# Nanobody mutations against VirG

The target is the bacterial regulatory protein VirG.

Target sequence: MSARILVIDDDARLAGMVADYLGAAGFRVATSGTAREGEQRLRRESFDALVLDLMLPDGDGLEVCRRIRQGSDVPILMLTARGDAMDRVVGLEVGADDYLPKPFEPRELLARLRAILRRRGGAPADVLRFGRLEIDRGARRVLVDGEARSLTSYQYALLEALAQHAGRVMSRDALMDLTKGEPLEAFDRSVDVHVSRIRAAIEDDPRKPQRIITVRGAGYVFAKEQS

Starting nanobody, numbered sequentially along the chain: QLQLVESGGGLVQAGGSMRLSCAASGFPLIFMMGWHRQAPGKQRELVAKIIVKRTYYDDSVKGRFTISRDNTKNTVYLQMNSLKVEDTAVYYCAAVALSGSWLRDYWGQGTQVTVSS

Here is the predicted structure of the unmutated complex.
């Protein structure tokens, strides 16, 4: 599944070229020419990262970054015309994940964007670790004893949702809500079927699960303590 | 400053092949590189462009021309096969790159390609 990027920059030609460049690199890209339009889209749509210009016609990009960060941990790469070290410090202090001064190398834009996507969901928790199970959120990859395990995009999202709420009983409805927007085949809509397939991939014995526990009548819980 | 230098043009028989090269010098702040051509009495037209690894070709050259880019040398190539008299033109290397905060178009000086029957 391609990561979805929002570019917020009032320079329509630059925003279009950035969108084309990132699109050619495998991303899905939308653009907004104002802070207000960009923030409205963020409230209505899901994005995996933002590329946010510092200088916008309807506001300061630093203030926009601060407002977004109050309600979201979406990765933010800031573009700035100013190379001042203090602007870089202020940008990171208001919650940007990285910044890139103009003029910039397009390959550096791509590299920095990929780097902040690997840290999605917070810098220290890019890899969730539960004993021998590792969930690499940046790469959307699951390892047991260092060996990669194959999951569909939906199954990965379901496992991630369970792991993020470790120790909490999650109802089937809550899990469906947390994983909406992931593609499903028409015949594989049951949470129970997908949990069974996840167990086959990550449990030592799927018939005696120790990682994802069924709570009869209530849903599933991801064990906090695992081996 | 970004400068574009073409090479590889000249005279070739119809049905023949030719490879154009364009070297970019200066900082590599380049989003896109490509080739345009201008035949006598006609407007300059896009022939091919490349963004990252994605390529675009004008319909008149699809299947005959191939664009490629060597990012380690900041060089773009146009391999032209099955040349036709209608391909006779001055070929210009083009790039879209940042200059400060603004995108700018950069053009080479052009190289003549002449296809004789």
């Amino acid at each position: 599944m391609s990561a979805r990027i929002l570019v917020i920059d009032d320079d329509a030609r630059l925003a279009g070229m950035v969108a084309d460049y990132l699109g050619a690199a495998g991303f899905r890209v939308a653009t907004s020419g104002t802070a207000r339009e960009g923030e409205q889209r963020l409230r209505r749509e899901s994005f995996d990262a933002l590329v946010l210009d510092l200088m916008l016609p309807d506001g300061d990009g630093l203030e926009v970054c601060r407002r977004i960060r109050q309600g979201s941990d979406v990765p933010i790469l800031m573009l700035t015309a100013r190379g001042d070290a203090m602007d870089r410090v202020v940008g990171l202090e208001v919650g940007a994940d990285d910044y890139l001064p103009k003029p910039f190398e397009p390959r550096e834009l791509l590299a920095r964007l990929r780097a902040i996507l690997r840290r999605r969901g917070g810098a220290p928790a890019d890899v969730l670790r539960f004993g021998r199970l590792e969930i690499d959120r940046g790469a959307r990859r699951v390892l047991v004893d260092g060996e990669a395990r194959s999951l569909t995009s939906y199954q990965y999202a379901l496992l991630e949702a369970l792991a993020q709420h470790a120790g909490r009983v999650m109802s089937r409805d809550a899990l469906m809500d947390l994983t909406k927007g992931e593609p499903l085949e028409a015949f594989d809509r049951s949470v129970d079927v997908h949990v069974s397939r996840i167990r086959a991939a990550i449990e030592d014995d799927p018939r005696k699960p120790q990682r994802i526990i069924t709570v009869r009548g209530a849903g599933y819980v991801f064990a906090k303590e695992q081996s | 400053q970004l400068q574009l230098v073409e090479s590889g043009g000249g005279l070739v028989q119809a049905g023949g092949s030719m490879r154009l090269s364009c070297a970019a010098s200066g900082f590599p702040l380049i989003f896109m590189m490509g080739w345009h051509r201008q035949a006598p009495g006609k407007q300059r037209e896009l022939v091919a462009k490349i963004i990252v690894k994605r390529t675009y070709y004008d319909d008149s050259v699809k299947g005959r021309f191939t664009i490629s880019r060597d990012n380690t040398k900041n060089t773009v190539y146009l391999q032209m096969n099955s040349l036709k008299v209608e391909d006779t033109a001055v070929y210009y290397c083009a790039a879209v790159a940042l200059s400060g905060s603004w995108l700018r178009d950069y053009w080479g000086q052009g190289t003549q390609v002449t296809v004789s029957s």

All structures and binding effects here come from computation rather than experiment, so they may be mistaken.

1. Problem: The binder's S101, in the CDR3 loop, rests against VirG's K102. What does S101→W do? Solution: It is predicted to diminish binding, so the starting design remains the baseline. Tryptophan keeps the K102 contact and also reaches VirG's A81, so the contacts alone don't explain the decline.

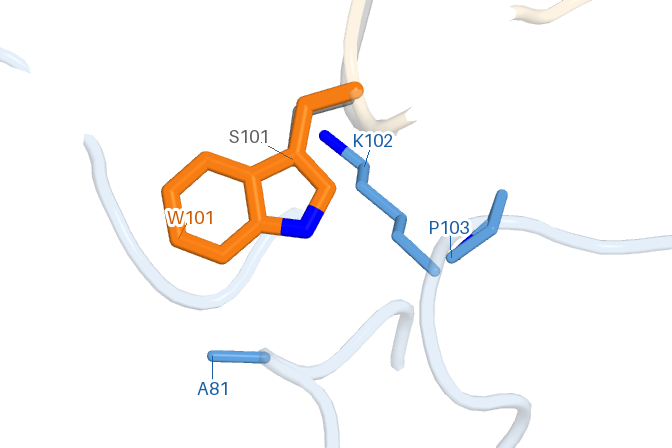
S101→W near VirG's A81, K102 and P103, with the old side chain in gray, the new one in orange and target residues in blue. The close-ups each come from a single predicted structure, whose polar contacts are dashed; the text counts only contacts that most of the models share.

2. Problem: In the binder, I51 (CDR2) touches VirG's helical D20, Y21 and A24, while L98 (CDR3) meets its loop residues P103 and F104. How do I51→L and L98→Y fare together? Solution: Predicted binding diminishes sharply, and the baseline stands. The variant cannot be placed reliably on the target. Either position may need its original shape, but this step cannot separate the two.

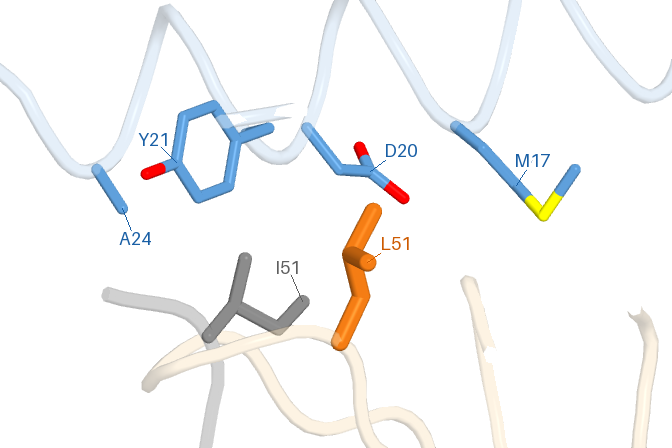
I51→L beside VirG's M17, D20, Y21 and A24.

3. Problem: The binder's W102, in CDR3, lies against D11 in a VirG loop. What happens with W102→R? Solution: The mutation is predicted to boost binding and joins the baseline. Arginine forms a salt bridge with D11, whose negative charge probably suits a positive partner better than a neutral aromatic ring.

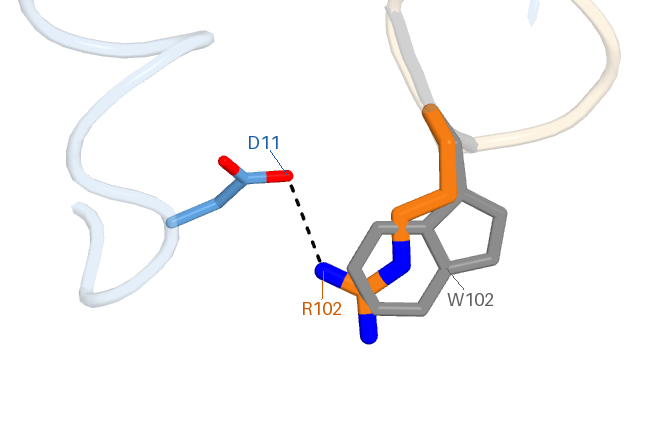
W102→R next to VirG's D11.

4. Problem: The binder's F31, in CDR1, contacts VirG's L14, M17, V18, Y21, F104 and P106. The binder's L98 now touches the target's L14 as well as P103 and F104. What comes of pairing F31→L with L98→I? Solution: The pair is predicted to diminish binding greatly, and neither mutation is kept. No dependable bound arrangement emerges. Both replacements are hydrophobic, which suggests that this greasy patch also demands a particular size or shape at one or both positions.

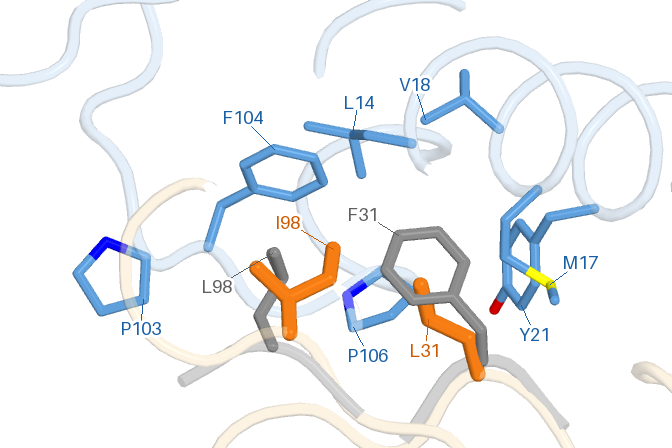
F31→L and L98→I, overlaid on the earlier design's pose, with VirG's L14, M17, V18, Y21, P103, F104 and P106.

5. Problem: The binder's F31 spans that patch, from VirG's M17 and Y21 across to F104 and P106. What does F31→V do alone? Solution: A large loss of binding is predicted, so phenylalanine stays. The variant has no trustworthy pose from which to read contacts, but valine is probably too short to cover the surface that the ring does.

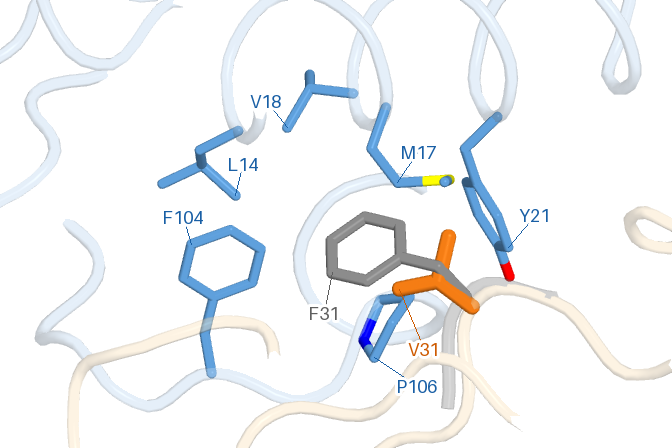
F31→V, overlaid on the earlier design's pose, among VirG's L14, M17, V18, Y21, F104 and P106.

6. Problem: Also in CDR1, the binder's L29 leans on VirG's P103 and E105. How does L29→V compare? Solution: It is predicted to diminish binding severely, leaving the baseline unchanged. Where the nanobody would sit becomes uncertain. One possibility is that valine, which branches right beside the backbone, fits the shape of this loop poorly.

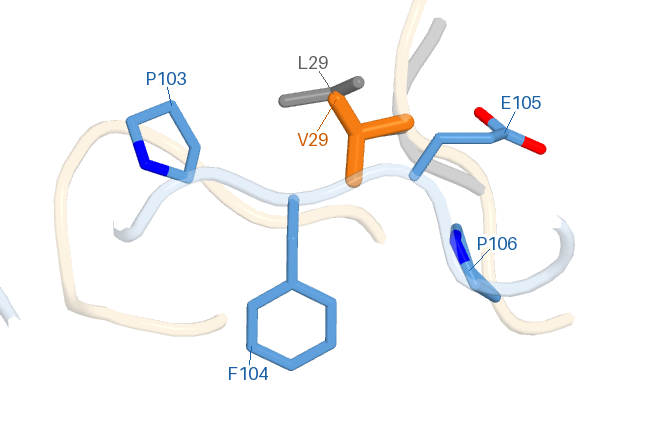
L29→V near VirG's P103, F104, E105 and P106.

7. Problem: In the baseline, the binder's R54 (CDR2) hydrogen-bonds to the backbone of VirG's G23 and touches A24. What is the effect of R54→Y? Solution: Modelled binding diminishes, and arginine is retained. Tyrosine still meets A24 but gives up the hydrogen bond, likely because its rigid ring cannot position a donor as the long, flexible arginine can.

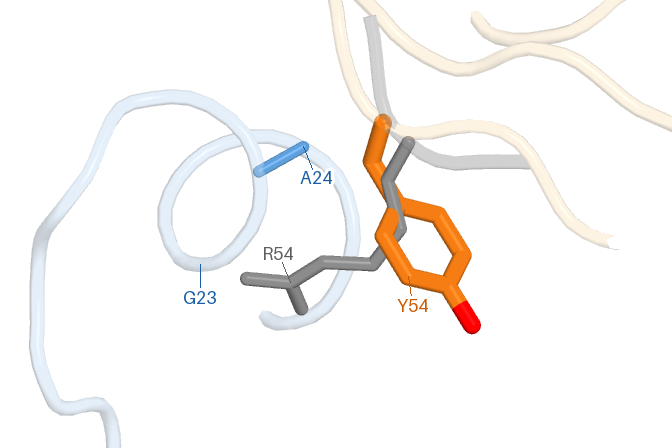
R54→Y alongside VirG's G23 and A24.

8. Problem: The binder's F31 and L98 share VirG's hydrophobic patch, both touching its L14 and F104. What if F31→A accompanies L98→I? Solution: Binding is predicted to diminish steeply, so both mutations are dropped. The complex cannot be modelled with confidence. Removing the ring is a plausible cause, given step 5, though the contribution of L98→I is unknown.

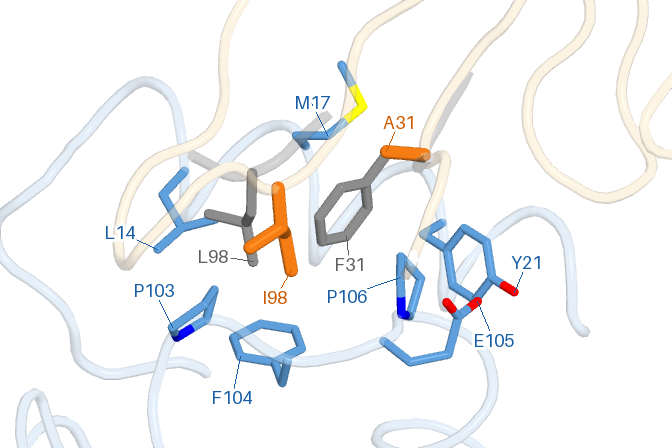
F31→A and L98→I, overlaid on the earlier design's pose, with VirG's L14, M17, Y21, P103, F104, E105 and P106.

9. Problem: The binder's V52 (CDR2) sits against VirG's Y21 and A24, and its R102 pairs with the target's D11. Where do V52→I and R102→K lead? Solution: Together they are predicted to boost binding, and both enter the baseline. Isoleucine keeps valine's contacts and extends to VirG's A25, while lysine preserves the salt bridge. The extra carbon at 52 may improve packing along the helix, but neither mutation can be credited separately.

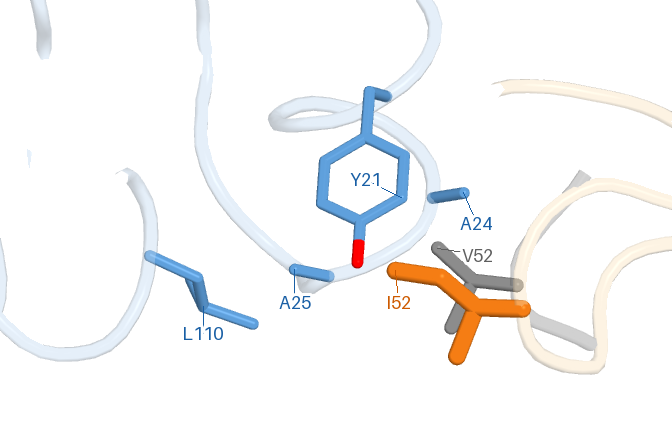
V52→I with VirG's Y21, A24, A25 and L110.

10. Problem: The binder's L29 now contacts VirG's P103, F104 and E105. What follows when L29→G removes its side chain? Solution: Predicted binding gets a boost, and this variant becomes the baseline. Glycine only grazes VirG's E105 and P106, and the binder's F31 loses contact with the target's L14, so the contacts don't account for the gain. Glycine may let CDR1 adopt a backbone shape that is harder for leucine, and harder still for valine.

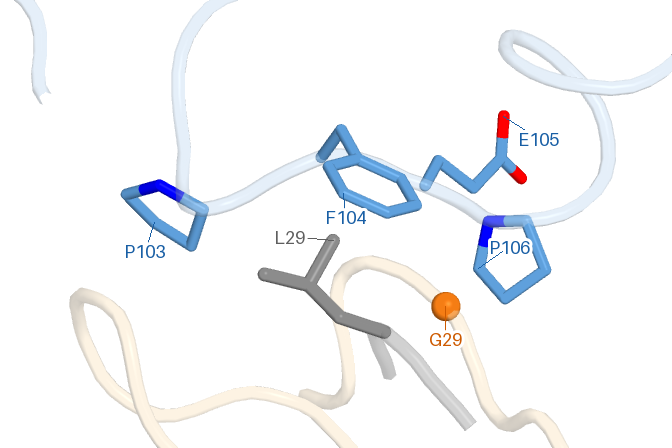
L29→G beside VirG's P103, F104, E105 and P106.

11. Problem: The binder's F31 currently lies against VirG's M17, V18, Y21, F104 and P106. How does F31→I perform? Solution: The mutation is predicted to diminish binding by a wide margin and is set aside. No convincing placement on VirG is found. Although larger than valine, isoleucine presumably still lacks the broad, flat face that suits this site.

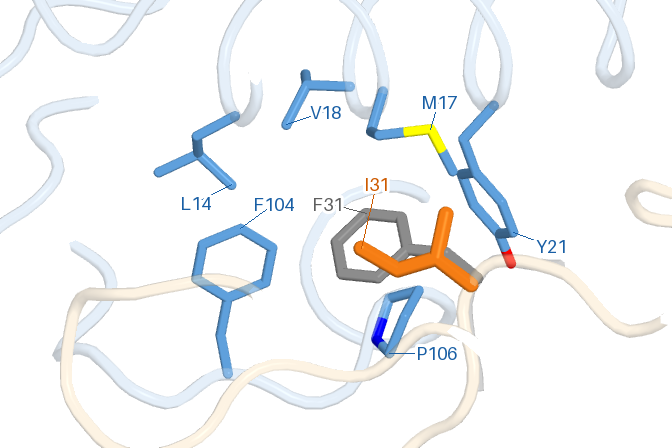
F31→I among VirG's L14, M17, V18, Y21, F104 and P106.

12. Problem: The binder's R54 still bonds to the backbone of VirG's G23 and rests on A24. What does R54→Y do on the present baseline? Solution: This time predicted binding diminishes greatly, and the baseline holds. Tyrosine makes no consistent contact with the target, the nanobody shifts, and its I51 loses touch with VirG's D20. The arginine may help hold CDR2 in place, and comparison with step 7 suggests that the cost of replacing it depends on the surrounding sequence.

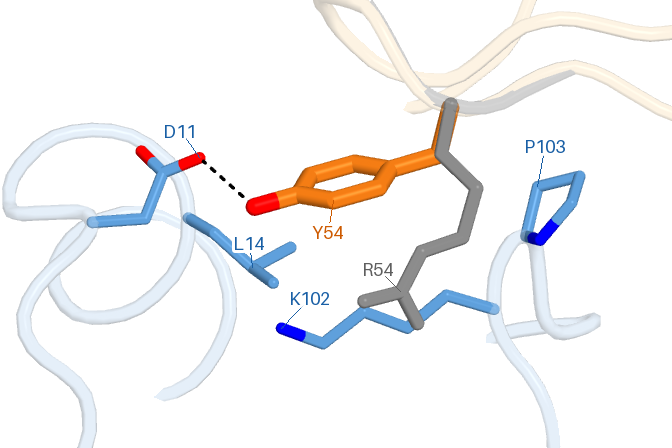
R54→Y, with the old binder overlaid on the new pose and VirG's D11, L14, K102 and P103 drawn.

13. Problem: Two binder glycines skim VirG, G29 (CDR1) at E105 and P106, and G100 (CDR3) at K102 and P103. What results from G29→S plus G100→K? Solution: They are predicted to diminish binding heavily, and both glycines stay. Serine only brushes VirG's F104, E105 and P106, and lysine makes the same faint contacts as before. Elsewhere, the binder's V96 loses its contact with the target's M17. Reduced backbone freedom in either loop could be responsible, as could a positive charge close to VirG's K102.

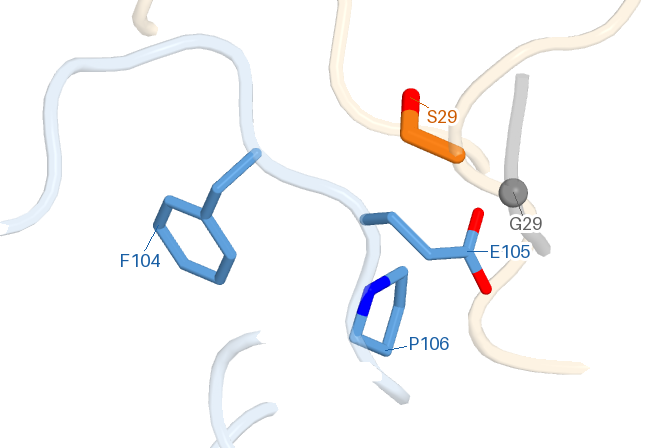
G29→S near VirG's F104, E105 and P106.

14. Problem: The ring of the binder's F31 covers VirG's M17, V18, Y21, F104 and P106. What does F31→L do by itself? Solution: Computed binding is greatly diminished, so the mutation is not carried forward. Leucine retains M17, Y21 and P106 but misses V18 and F104. As with the other replacements here, a smaller, nonaromatic side chain seems unable to fill the site.

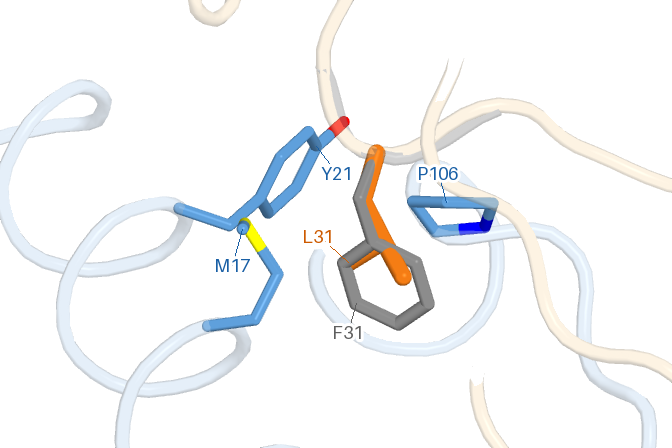
F31→L, with the old binder overlaid on the new pose, beside VirG's M17, Y21 and P106.

The best design in this series is the baseline from step 10, which differs from the start by L29→G, V52→I and W102→K (by way of arginine). Together these mutations are predicted to boost binding greatly, and the interface is modelled with confidence.

Final sequence: QLQLVESGGGLVQAGGSMRLSCAASGFPGIFMMGWHRQAPGKQRELVAKIIIKRTYYDDSVKGRFTISRDNTKNTVYLQMNSLKVEDTAVYYCAAVALSGSKLRDYWGQGTQVTVSS

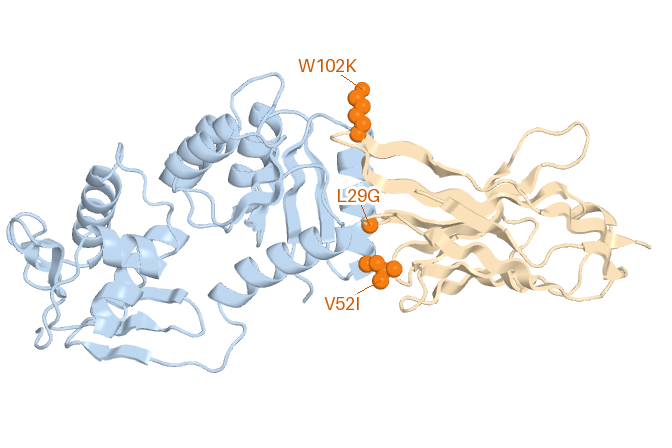
The whole final complex, with VirG in pale blue, the binder in pale orange and side chains that differ from the start as orange spheres.

For this face of VirG, the predictions favor a hydrophobic core built around the binder's F31, whose ring meets the target's M17, V18, Y21, F104 and P106. The binder's M32, V96, L98 and L103 add nonpolar contacts around VirG's L14, M17, P103 and F104, though none is varied alone. In CDR2, the favored design lays isoleucines at 51 and 52 along the target helix at Y21 and A24.

Around that core, the predictions favor matched polar partners: arginine at binder position 54 for the backbone of VirG's G23, and a positive side chain at 102 for its D11. The binder's D105, never varied, forms a modelled salt bridge with the target's R13. Glycine is preferred at binder position 29 despite making little contact.

The binder changes to avoid, on these predictions, are smaller aliphatic residues at 31, valine at 29, tyrosine at 54 and tryptophan at 101. I51→L with L98→Y and G29→S with G100→K are also disfavored, although the evidence covers them only as pairs.